Engineer: The target is a DUF3081 family protein from Catenovulum: MKNTLDSKYIYRIFSFIVEKGEKTPEGHVLNGLTAVEYQDGYIIEISDHKVTLTLGFHQSYQLDYKNQLELDDFMMKIEQISRDFKSTK

The starting antibody Fv, numbered sequentially along each chain, is: VH: QVQLVQSGAEVKKPGSSVKVSCKSSGGSIRRSLVSWVRQAPGQGLDWMGGIIPLLGAAAYAQKFQGRVTISADIFSNTAYMELNSLTSEDTAVYFCARNVRESALVFTIVWGQGTTVTVSS VL: QSALTQPPAVSGTPGQRVTISCSGSDSNIGDSSVNWYQQFPGTAPKLLIYSDDKRASVVPDRFSGSKSGTSASLAISGLQSEDEAEYYCAARDRSTGTTVFGGGTQLTVL

Structure prediction before any mutation:
Amino acid sequence: MKNTLDSKYIYRIFSFIVEKGEKTPEGHVLNGLTAVEYQDGYIIEISDHKVTLTLGFHQSYQLDYKNQLELDDFMMKIEQISRDFKSTK
Amino acid sequence: QVQLVQSGAEVKKPGSSVKVSCKSSGGSIRRSLVSWVRQAPGQGLDWMGGIIPLLGAAAYAQKFQGRVTISADIFSNTAYMELNSLTSEDTAVYFCARNVRESALVFTIVWGQGTTVTVSS
Amino acid sequence: QSALTQPPAVSGTPGQRVTISCSGSDSNIGDSSVNWYQQFPGTAPKLLIYSDDKRASVVPDRFSGSKSGTSASLAISGLQSEDEAEYYCAARDRSTGTTVFGGGTQLTVL
């Protein structure tokens, strides 16, 4: 599962959530996903509070999840975001 | 409250190595960037490198590439910086710093107290 | 040679507004968030501003940051004697994947 993502795609999803999502104390929220960027600009996180996607140095990323069902739900939310930004001409 | 405590001052001879530790209390370094920054006497801040322990990924400034190794032990919540082939130009105060999120929209960076490394013949 | 250029010194009198500039490039300030640090002699740096314009915890609101294009600015209004310190800007540089600091600016309060 984690090897099907790439860092450019992750950055696009993150940017879209920050641009279109609601600003909250927890970060920017869109489609049940919370996006956070750390102060130094090296670490971004995208989370639905069950699954966390972390991106850092050298296009490295890691998924933290407990089981496949929660990961599948998370990825579905990610895919829905990608359809939204591709629908604009 | 997050605090970073560094190992004590060191006096080293040219050609040797130094390894400085940086222990974090009050929060895991696992998902944090831990950075190492040095400051020679009377000089500015010089970024050496950093590590994101979760990702096992480190990045180094070009001038230190090949001489510096930055590592972390998530279990002991401690980061390390090792600098090899020391010269008198490496005499400096070495700081660690880590990012800390106080809330989703409020971040800070916590700095260690600094470790003085003196390289003399 | 520093990738971020700051004036080496700036001065002002109590009550004045002073600014400290930080010039970079498309690969750093133009592409990444800017942080500002304050450092008093003999101490570790302290974060003042992150994400270009956001104040860190307990930083007085007379400190403010801004960014335009490839340049950033730290402004200090209502200047006080306690503001006398060294100030550094920092940003990630995309071309190297690393952080660069400015050379530092000594602020003197006259």

Analyst: All structures and binding changes here come from a model's assessment of each variant's interface, not from measurement.

Engineer: What does VH L55V + L105T do?

Analyst: It is predicted to diminish binding. VH Leu55 lies against target Gly56, Ser60, Tyr61 and Gln62, while the shorter valine reaches only Ser60 and Tyr61. VH Thr105 still meets target Pro25, but backbone hydrogen bonds to target Gln39 and Tyr42 disappear elsewhere. Looser packing may contribute.

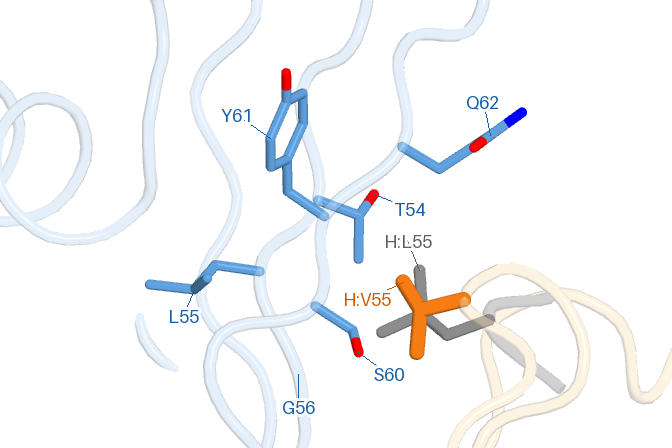
VH L55V near target Gly56, Ser60, Tyr61 and Gln62, with the old side chain gray, the new orange and target residues blue. Only one of the repeated predictions is pictured each time, with dashes for its possible hydrogen bonds; the text goes by what most predictions agree on, which may be fewer bonds.

Engineer: And VH L54Y + L55I?

Analyst: That design is expected to be a much weaker binder. The leucines cover a patch including target Thr54 and Gln62. A ring and a differently branched side chain may fit it poorly, but there is no reliable pose to check.

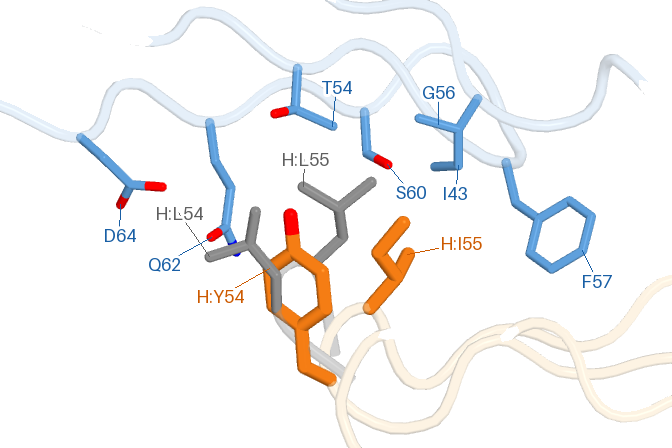
VH L54Y + L55I near target Thr54, Gly56, Ser60 and Gln62.

Engineer: How about VH A104D + VL T99Q?

Analyst: It is a poorer predicted binder. VH Ala104 rests against target Glu26, so aspartate brings like charges together, probably causing repulsion. VL Gln99 keeps the backbone hydrogen bond to target Tyr42 but loses threonine's additional hydrogen bond and packing.

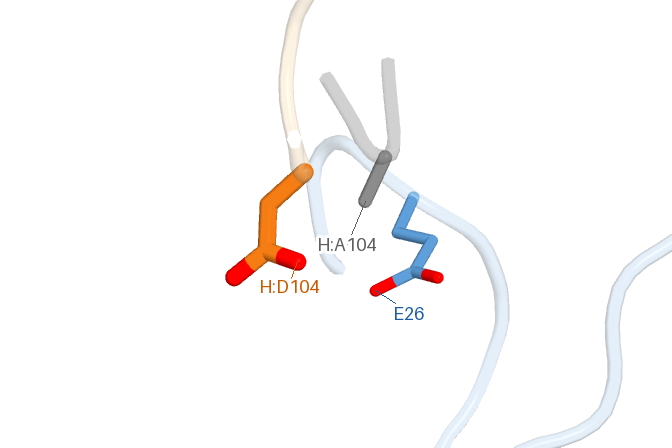
VH A104D beside target Glu26, with the old binder laid onto the new pose.

Engineer: What about VH N99M + A104D?

Analyst: It is predicted to bind worse. VH residue 99 shifts from target Tyr38 to Gln39, while VH Phe107 and Thr108 lose their hold on that glutamine. VH Asp104 leaves target Glu26 and only grazes Tyr38. The aspartate is suspect again, though not isolated.

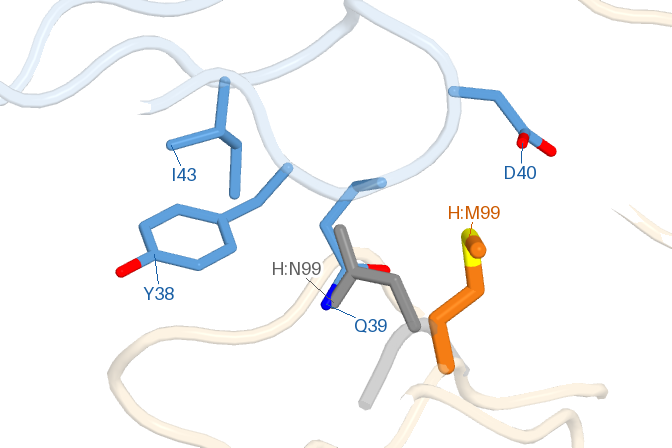
VH N99M near target Tyr38, Gln39 and Asp40.

Engineer: How does VH F107W + I109Y fare?

Analyst: It is predicted to boost binding and becomes the template for further substitutions. VH Trp107 keeps phenylalanine's contacts with target Tyr38 and Gln39 but drops Val36. VH residue 109 hardly reaches target Gln39 before or after. The broader tryptophan ring may fit better, but the contacts don't explain the gain.

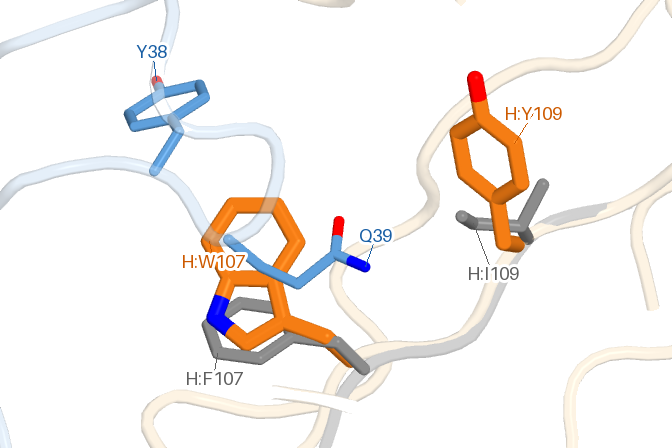
VH F107W + I109Y beside target Tyr38 and Gln39, with the old binder laid onto the new pose.

Engineer: And VH W107A + VL R92W?

Analyst: That is a far poorer predicted binder than the template, with no dependable pose. Alanine removes the ring lying against target Tyr38 and Gln39, and tryptophan replaces an arginine that hydrogen-bonds to the target Gly41 backbone. Either loss could matter.

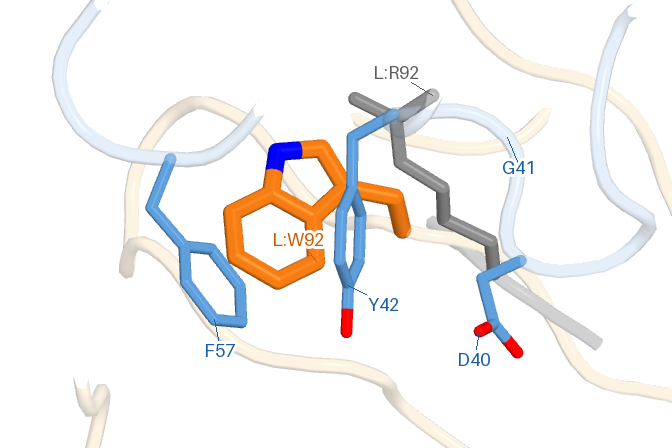
VL R92W near target Asp40, Gly41 and Tyr42.

Engineer: What happens with VH L33V + R101P?

Analyst: The pair is predicted to diminish binding sharply. VH Val33 keeps target Phe57 but trades Asp40 and Tyr42 for Gln39 and Ile43. VH Pro101 loses arginine's glancing contacts, and its rigid backbone may reshape CDR-H3, where VH Asn99 loses its hydrogen bond to target Asp40.

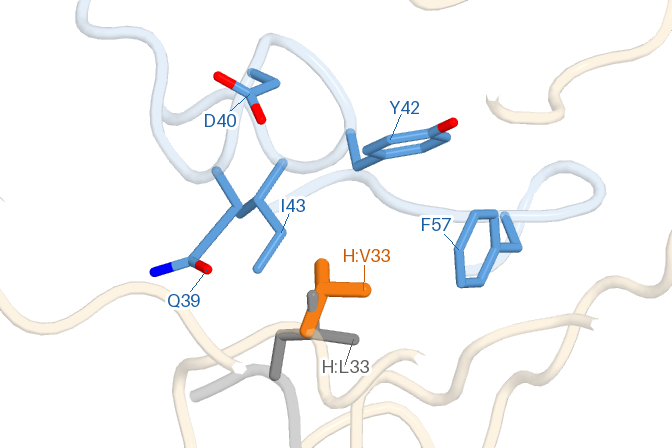
VH L33V among target Gln39, Asp40, Tyr42, Ile43 and Phe57.

Engineer: And VH R30L + R31Q?

Analyst: It is predicted to bind much worse. Both arginines form salt bridges with target Asp64. VH Leu30 has no lasting contact, and VH Gln31 only brushes target Tyr38 and Ile43. Lost charge pairing is the likely cause.

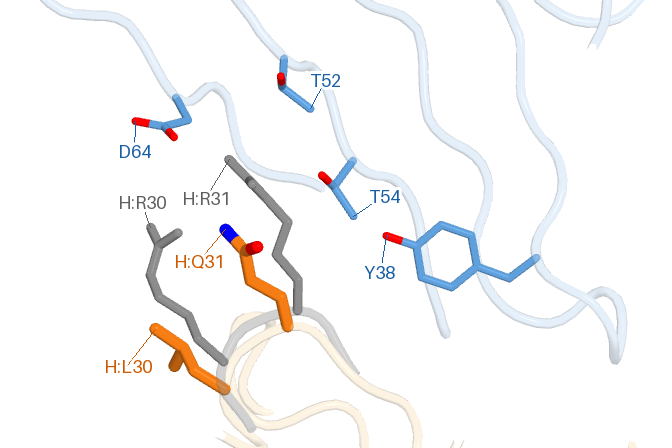
VH R30L + R31Q near target Tyr38, Thr52 and Asp64.

Engineer: What does VH G50M + I52Y give?

Analyst: A better predicted binder, which becomes the template. VH Gly50 scarcely reaches target Phe57, whereas methionine nestles against both Phe57 and Tyr42. VH Tyr52 retains isoleucine's contacts with target Ile43 and Phe57, trades Gly56 for Gln39 and hydrogen-bonds to Tyr38. Together they plausibly fill spare room beside the target's aromatic rings.

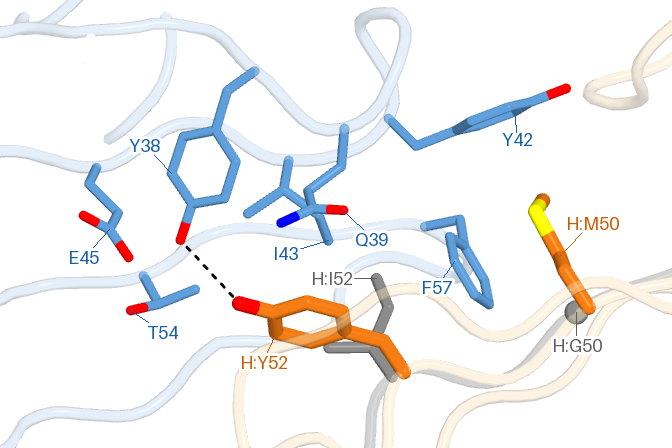
VH G50M + I52Y among target Tyr38, Gln39, Tyr42, Ile43 and Phe57.

Engineer: How about VH L105H + VL T98M?

Analyst: It is expected to be a far weaker binder. VH residue 105 still touches target Pro25, and VL residue 98 keeps its backbone hydrogen bond to target Tyr42. The contacts leave this drop unexplained.

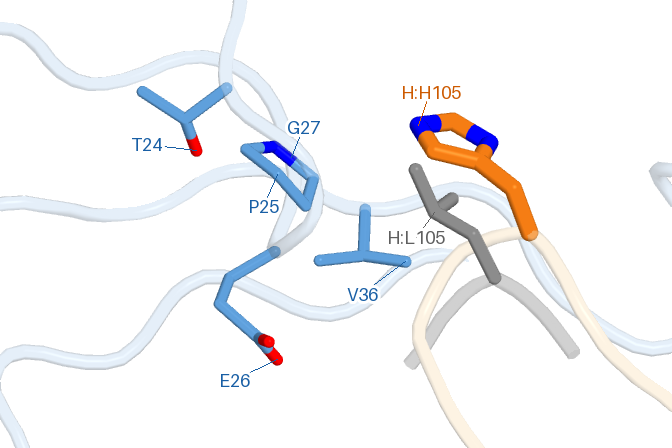
VH L105H near target Pro25, Glu26 and Val36.

Engineer: And VH A58G + L105Y?

Analyst: This design is predicted to bind worse. VH Gly58 preserves the backbone hydrogen bond to target His58, and VH Tyr105 reaches target Gly27 as well as Pro25. However, VH Leu55 slips from target Ser60 and Gln62 toward Gly56, perhaps because glycine loosens CDR-H2.

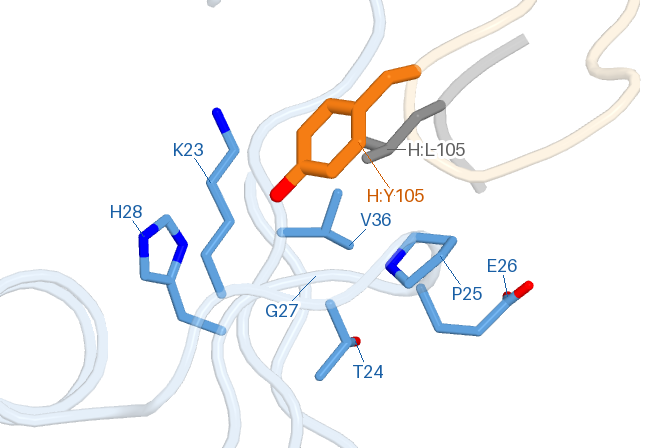
VH L105Y near target Pro25, Glu26 and Gly27.

Engineer: What about VH L33R + VL G97I?

Analyst: It is predicted to diminish binding greatly, and its placement is uncertain. VH Leu33 sits against target Gln39, Tyr42 and Phe57, where a long, charged arginine may not fit. Isoleucine also adds bulk where VL Gly97 skims target Tyr42.

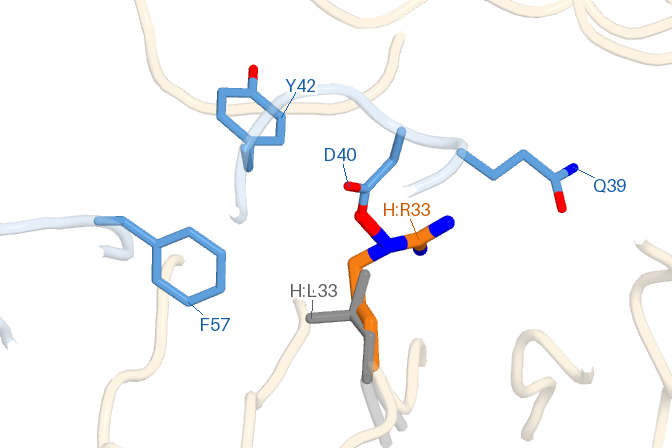
VH L33R among target Gln39, Asp40, Tyr42 and Phe57.

Engineer: How does VH M50G + A104P fare?

Analyst: It is a much poorer predicted binder, without a trustworthy pose. Glycine removes the methionine lying against target Tyr42 and Phe57, while proline may distort the binder loop facing target Glu26. Their effects cannot be separated.

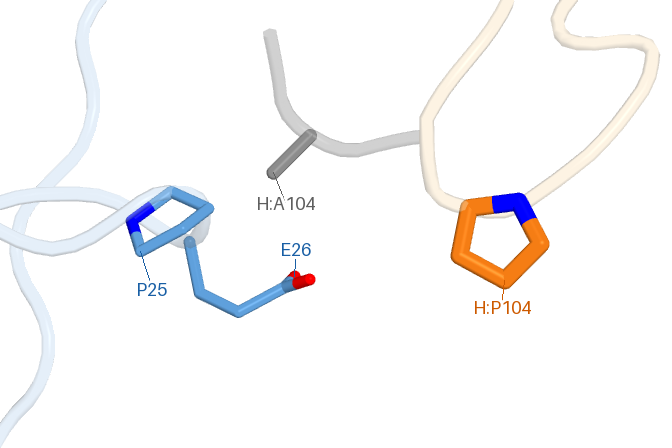
VH A104P near target Pro25 and Glu26, with the variant laid onto the earlier design's pose.

Engineer: And VH S32H + L105F?

Analyst: It is predicted to bind far worse. VH residue 32 still grazes target Gln39, and VH residue 105 still meets target Pro25. The cost may be indirect: VH Arg101 loses target Tyr38 and its salt bridge to Glu45, and VH Ala104 leaves target Glu26.

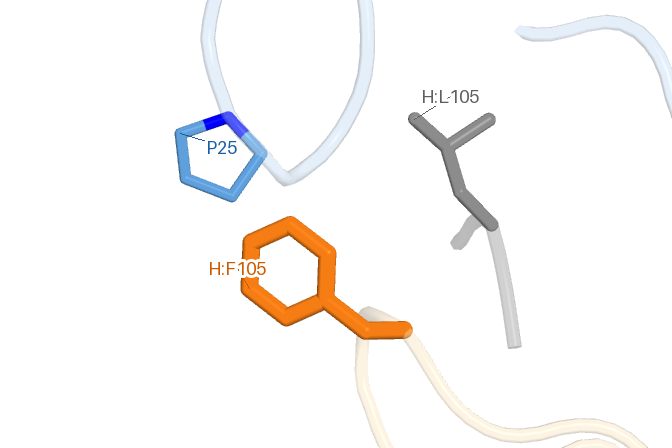
VH L105F beside target Pro25, with the old binder laid onto the new pose.

Engineer: What does VH L105G + VL R92Q do?

Analyst: The design is expected to be a stronger binder and becomes the template. VH Gly105 gives up leucine's packing, only brushing target Pro25 and Glu26. VL Gln92 stays against target Tyr42 and hydrogen-bonds to the backbone of Asp40 as well as Gly41. VH Arg31 and Tyr52 gain contacts with target Tyr38, while some with Gln39 go. Glutamine's amide or a more flexible CDR-H3 could be responsible.

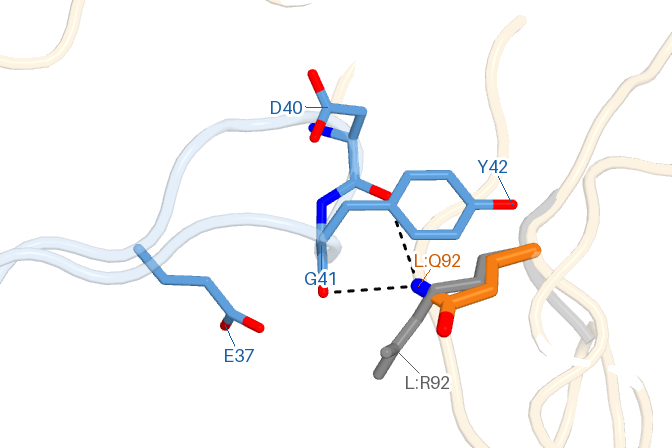
VL R92Q near target Asp40, Gly41 and Tyr42.

Engineer: How about VH A57L + VL G97M?

Analyst: It is predicted to bind much worse. VH Leu57 extends from target Phe57 to Gly56 and Ser60, and VL Met97 presses on target Tyr42 and Phe57, where glycine hardly made contact. But VH Leu33 loses both rings, and VH Tyr52 loses target Phe57. The added bulk seems to displace existing packing.

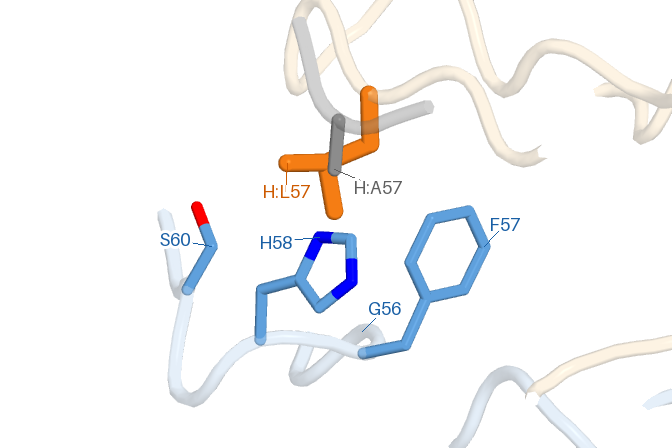
VH A57L near target Gly56, Phe57 and Ser60.

Engineer: Which design is best overall?

Analyst: The one carrying VH G50M + I52Y + L105G + F107W + I109Y and VL R92Q, a far better predicted binder than the start, with a confidently modelled interface: VH: QVQLVQSGAEVKKPGSSVKVSCKSSGGSIRRSLVSWVRQAPGQGLDWMGMIYPLLGAAAYAQKFQGRVTISADIFSNTAYMELNSLTSEDTAVYFCARNVRESAGVWTYVWGQGTTVTVSS VL: QSALTQPPAVSGTPGQRVTISCSGSDSNIGDSSVNWYQQFPGTAPKLLIYSDDKRASVVPDRFSGSKSGTSASLAISGLQSEDEAEYYCAAQDRSTGTTVFGGGTQLTVL

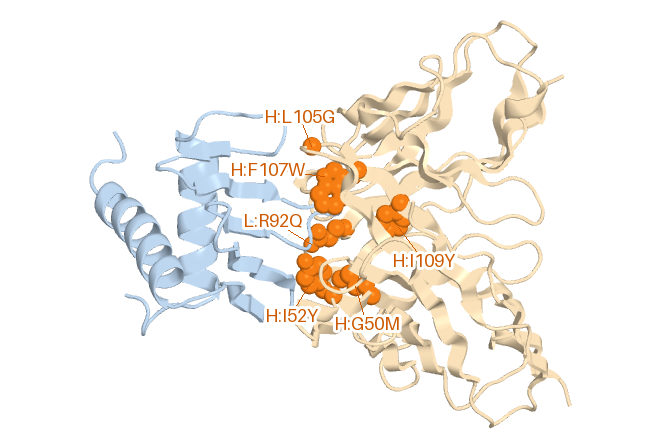
The whole final complex, with the target pale blue, the binder pale orange and side chains that differ from the start as orange spheres.

Engineer: What does this target want from a binder?

Analyst: The predictions favor hydrophobic and aromatic side chains around target Tyr38, Tyr42 and Phe57, supplied by VH Leu33, Met50, Tyr52 and Trp107, with VH Leu54 and Leu55 covering the strands at target Thr54 and Gln62. They favor arginines facing acids: VH Arg30 and Arg31 with target Asp64, VH Arg101 with target Glu45, and VL Arg94 with target Glu37. VL Gln92, Thr98 and Thr99 add hydrogen bonds to the target loop from Asp40 to Tyr42.

The best predicted design keeps alanine at VH 57 and 104 and has glycine at VH 105 and VL 97. The predictions argue against removing the salt bridges, placing an acid beside target Glu26, putting rings at VH 105 or crowding the packing around target Phe57. Since the substitutions come in pairs, each single-position preference remains an inference.